The target is bacterial ribonuclease HI.

Target sequence: MASTPNSVTLYTDGACSMNPGPGGYGAVILYGDGRREELSAGYKMTTNNRMEIMGAIAALSHLQEPSQVLLYTDSRYMVDAMSKGWAKKWKANGWQRNAKEKAKNPDLWETMLTLCEKHQVTFQWVKAHAGNKENERCDRLAVAAYQNNPNLVDEGFGKF

Starting binder: DSEKRKVLLRARETAKKYGMDDFAERFLKAAKEKDPGSKFFRQMYENAKTYLEVMAELEKRWNQ

All structures here were computed, and every effect on binding is a judgment drawn from how a predicted interface was rated, with nothing measured.

## Candidate 1: M55L and L58Y

Mutating M55L and L58Y together, both in binder helix 3, gave a large predicted loss against the starting design. M55 had rested on target F157, and L58 on target V153 and E155. The mutant could not be placed reliably on the target. A branched leucine and a bulky tyrosine may have fitted this loop poorly, though neither could be blamed individually.

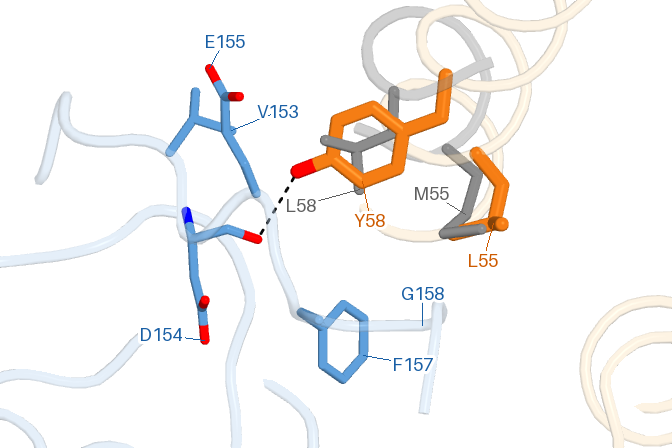
M55L and L58Y near target V153, E155 and F157, with old side chains in gray, new ones in orange and target residues in blue. Each close-up shows one of several predicted models, with close polar atoms joined by dashes; the text counts only contacts that most of the models share.

## Candidate 2: Y51D

The predicted effect of Y51D was strongly negative. In binder helix 3, the Y51 ring had lain against target M45 and F157, and with aspartate no dependable complex emerged. A short, charged side chain probably could neither cover these two hydrophobic residues nor tolerate burial beside them.

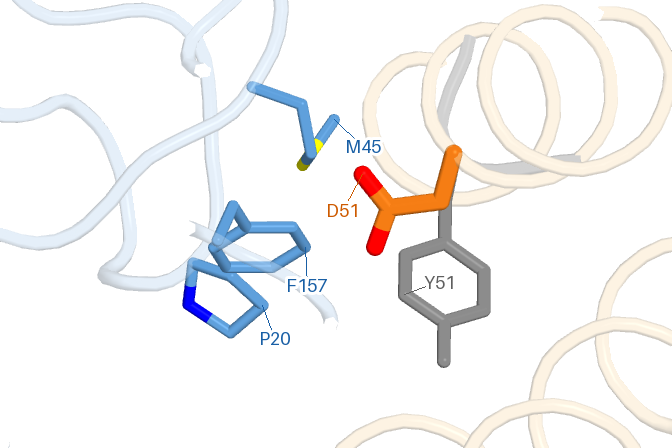
Y51D, overlaid on the earlier design's pose, with target P20, M45 and F157.

## Candidate 3: R26Q

R26Q, in binder helix 2, left the prediction essentially level. The arginine had hydrogen-bonded to the backbone of target M18, whereas glutamine made no lasting contact. Meanwhile, binder N47 picked up packing against M18. The arginine's bond seemed dispensable or compensated for, and the starting design remained the current lead.

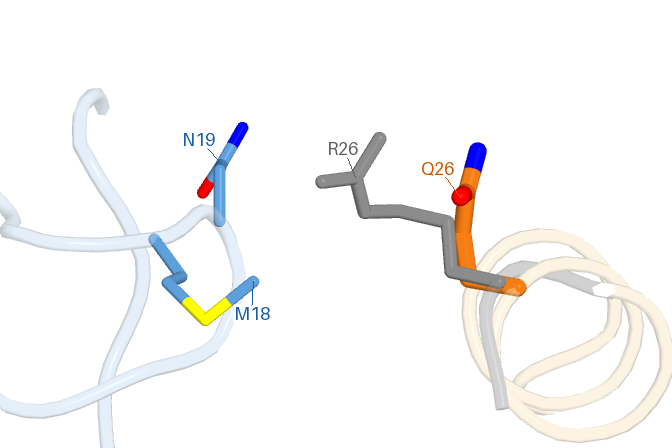
R26Q beside target M18 and N19.

## Candidate 4: Q43M and N47P

With Q43M and N47P in helix 3, the binder came out far behind in the prediction. Q43 had touched target M18, and N47 had hydrogen-bonded to the backbone of target P20. The mutant's placement was too uncertain to read contacts from. Proline cannot donate that bond and tends to disrupt helices, making it the likelier cause, although the mutations were not separated.

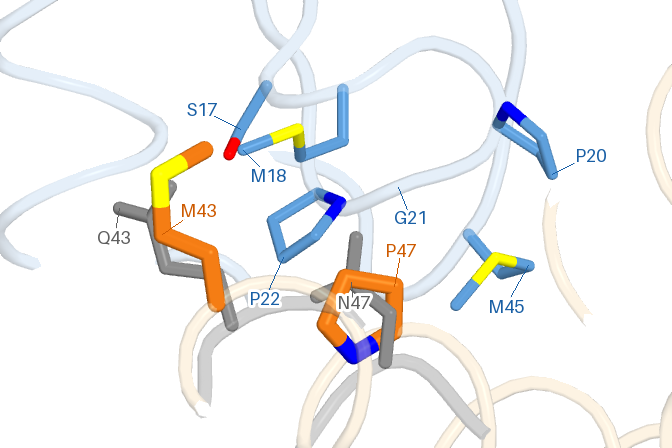
Q43M and N47P, superimposed on the earlier pose, near target M18, P20, G21 and P22.

## Candidate 5: V54A and W62Y

The helix 3 pair V54A and W62Y underperformed badly in silico. Binder V54 had sat against target K44 and M45, and W62, near the binder's end, against target G158 and K159. No trustworthy binding arrangement was found. Both mutations shrank a packing side chain, so lost nonpolar surface at either site could have been responsible.

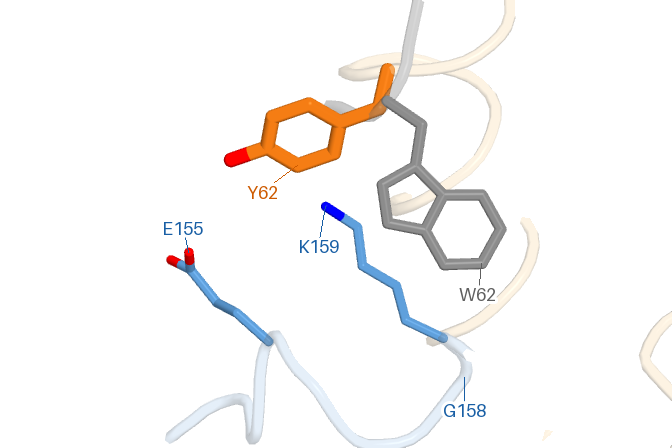
W62Y, laid over the earlier pose, with target E155, G158 and K159.

## Candidate 6: N47K

On its own, N47K produced a large predicted loss. The binder's asparagine had reached the backbone of target P20, and the lysine variant had no well-defined position on the target. Lysine can donate hydrogen bonds too, but its length and charge may have been unsuitable so close to this loop.

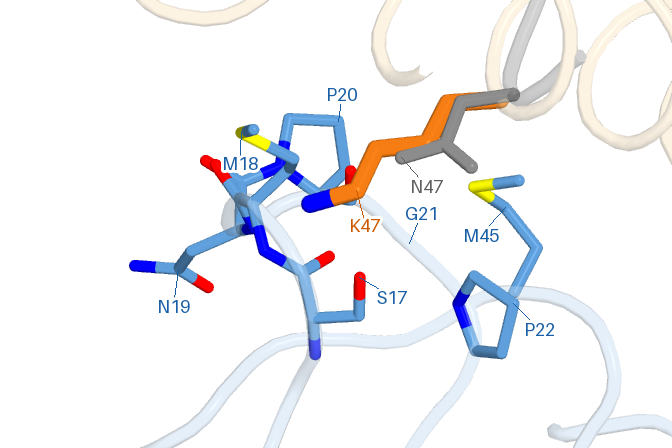
N47K, placed on the earlier pose, by the target loop from S17 to P22 and target M45.

## Candidate 7: F23L and Q43E

Combining F23L in helix 2 with Q43E in helix 3 brought a predicted gain. Binder F23 had contacted target N19, P20, T47 and F157, while the smaller leucine touched only P20. E43 lay against target M18 as glutamine had, and binder N47 added packing on M18. Leucine may have let the helices settle more comfortably, but the contacts did not explain the gain or assign it to one mutation. Both were carried forward in the current lead.

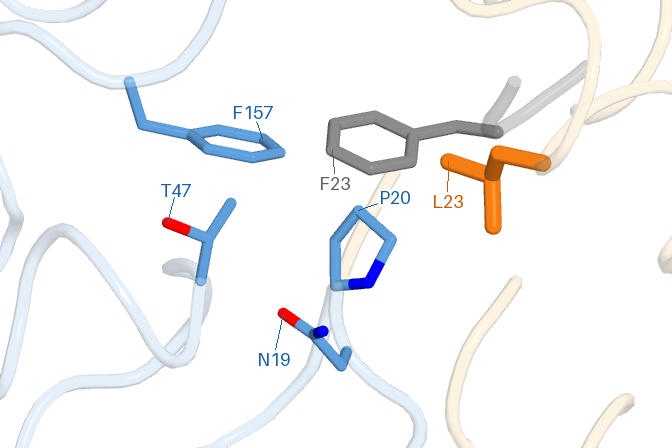
F23L with target N19, P20, T47 and F157.

## Candidate 8: Y51F

Y51F came out ahead of the current lead in the prediction. The binder's phenylalanine kept the tyrosine's contacts with target M45 and F157. Elsewhere, binder M20 lost its packing on target G158, and binder R61 its packing on target E155. The benefit plausibly came from removing a polar hydroxyl from hydrophobic surroundings while preserving the ring. F51 was kept.

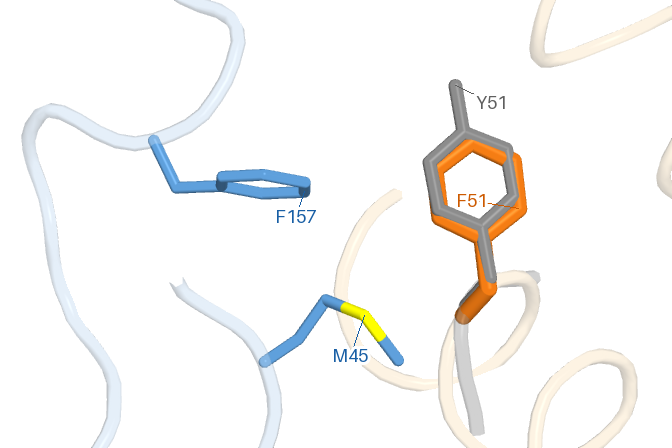
Y51F against target M45 and F157.

## Candidate 9: E43Q and N47R

For E43Q with N47R, the predicted effect was sharply negative. Binder Q43 no longer held steady contact with target M18. R47 hydrogen-bonded to target S17, including its backbone, and spread across target M18, G21, P22 and M45, while binder M20 regained target G158. The bond to the target P20 backbone was gone, however. Extra contacts apparently did not make up for the lost ones, though the reversion at 43 may have shared the blame.

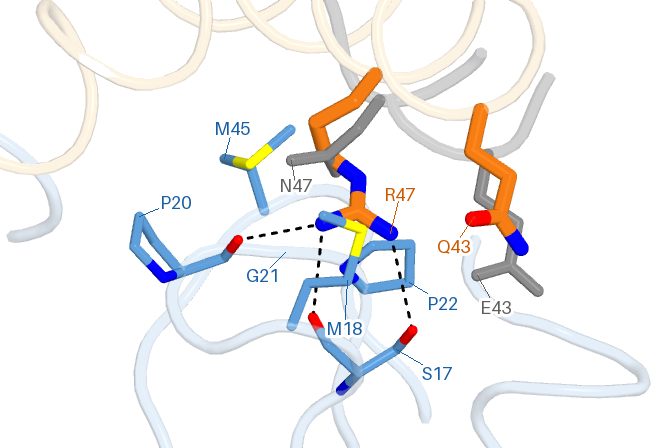
E43Q and N47R with target S17, M18, P20, G21, P22 and M45.

## Candidate 10: N47W and M55I

N47W and M55I together fell far behind the current lead in silico. Binder N47 had packed against target M18 and bonded to the P20 backbone, and binder M55 had met target F157. The prediction did not settle on a credible complex. Tryptophan may have crowded the loop, or the β-branched isoleucine may have lacked methionine's reach.

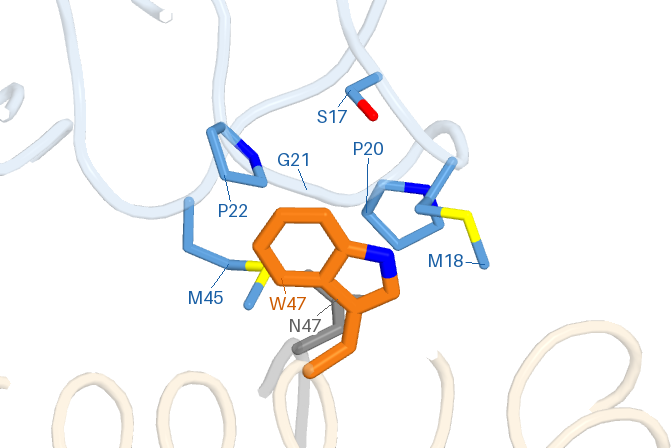
N47W among target M18, P20, G21, P22 and M45.

## Candidate 11: N47S

A large predicted loss followed from N47S. The binder's serine still touched target M18 but made no hydrogen bond to the backbone of target P20. It was probably too short to reach, suggesting that being small and polar was not enough at this position.

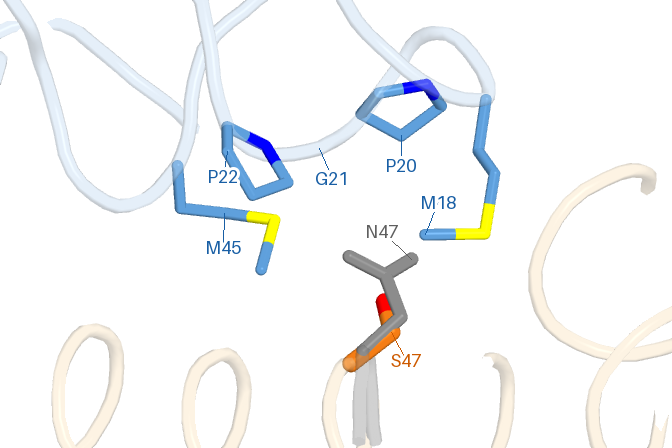
N47S near target M18, P20 and P22.

## Candidate 12: F27Y and M44F

The binder carrying F27Y in helix 2 and M44F in helix 3 outperformed the current lead in silico. Position 27 had no persistent target contact with either ring, and binder F44 lay against target M18 just as methionine had. An aromatic face may have cradled the M18 side chain better, or Y27 may have acted through the binder's fold, but the unchanged contacts could not settle this. Both mutations joined the current lead.

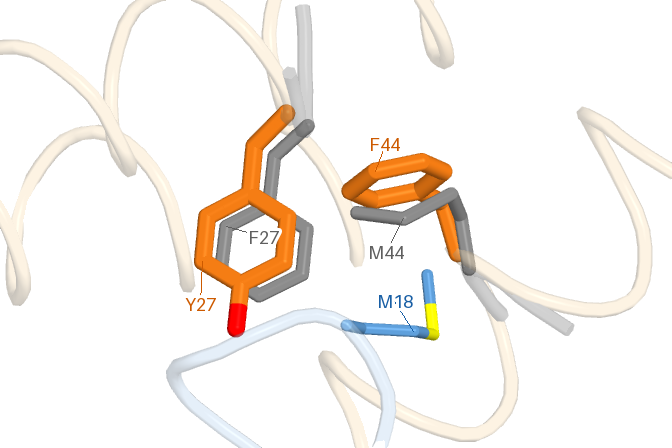
F27Y and M44F, shown with target M18.

## Candidate 13: N47I

The prediction put N47I far behind. The binder's isoleucine kept the packing on target M18 and added target P22, but its hydrocarbon side chain could not bond to the target P20 backbone. As with serine, the result suggested that packing did not substitute for that polar link.

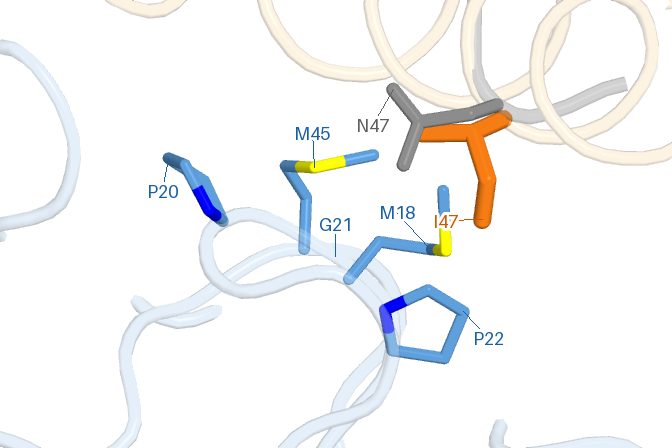
N47I facing target M18, P20 and P22.

## Candidate 14: F51T

F51T had a negative predicted effect. Where the binder's phenylalanine had covered target M45 and F157, threonine only grazed M45. Together with the aspartate and tyrosine results, this pointed to a site that preferred a large, nonpolar ring able to span both residues.

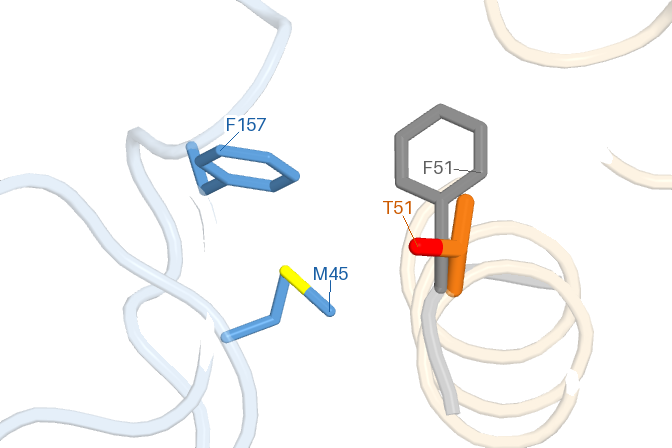
F51T beside target M45 and F157.

## Candidate 15: N47Q and R61K

Two conservative helix 3 mutations, N47Q and R61K, added up to a predicted loss. Binder Q47 retained the target M18 contact and the P20 backbone bond, and also reached target M45. Binder K61 kept the salt bridge to target E155 but gave up arginine's packing on V153 and E155. The loss was milder than for the other replacements at 47, consistent with the hydrogen bond mattering. It could have come from glutamine's extra length, the reduced packing at 61, or both.

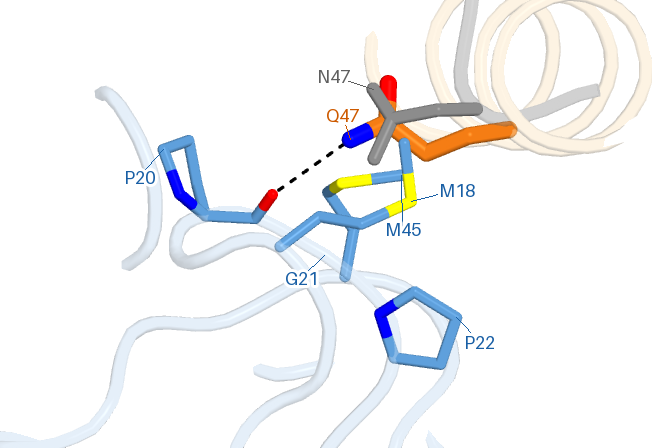
N47Q with target M18, P20 and M45.

## Candidate 16: L23M and F51P

Introducing L23M and F51P made the binder underperform severely in silico. Binder L23 had touched target P20, and F51 had bridged target M45 and F157, but the mutant's docking was unresolved. Proline removed the ring and probably distorted helix 3, so little could be concluded about methionine at 23.

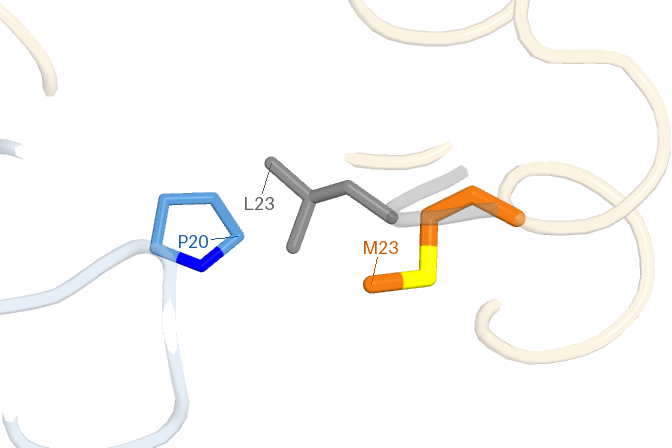
L23M, mapped onto the earlier pose, next to target P20.

## The final design

Candidate 12 was the best overall, carrying F23L, F27Y, Q43E, M44F and Y51F. It came out far ahead of the starting design in the prediction, with a confidently modelled interface.

Final binder: DSEKRKVLLRARETAKKYGMDDLAERYLKAAKEKDPGSKFFREFYENAKTFLEVMAELEKRWNQ

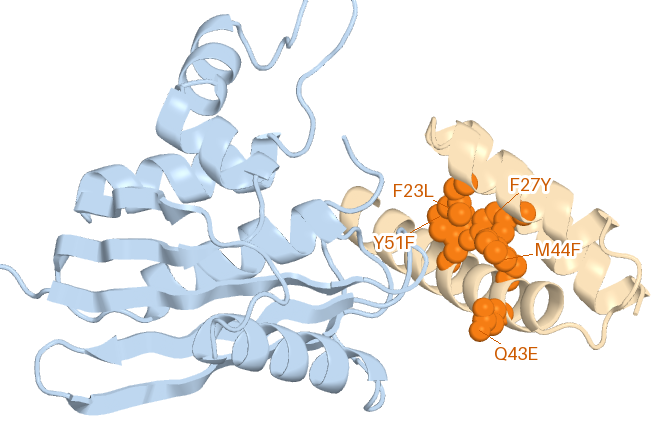
The final complex, with the target in pale blue, the binder in pale orange and side chains that differ from the start as orange spheres.

## What the target wants

The predictions favored a binder that lays helix 3 across the target loops at M18 to P22, K44 to M45 and V153 to K159. Binder positions 47 and 51 had the clearest requirements. At 47, the preference was for asparagine, a compact amide bonding to the target P20 backbone, and every variant replacing it fell behind. At 51, phenylalanine spanning target M45 and F157 did better than tyrosine, while threonine and aspartate did poorly.

Around these, the favored design set binder E43 and F44 against target M18, and binder L23 against target P20, although those mutations only gained in pairs. Binder T50 and V54 covered target K44 and M45, and binder M20, M55 and L58 gathered around target F157. Binder R61 formed a salt bridge with target E155, and binder W62 rested on target K159. The case for keeping 54, 55, 58, 61 and 62 came only from double mutants, and 20 and 50 were never varied. Binder R26 bonded to the backbone of target M18 and N19, but had earlier accepted glutamine with little predicted change.

The predictions argued against proline in helix 3, small or charged side chains at 51, and trading the hydrogen bond at 47 for extra packing. They favored well-matched side chains over simply having more contacts.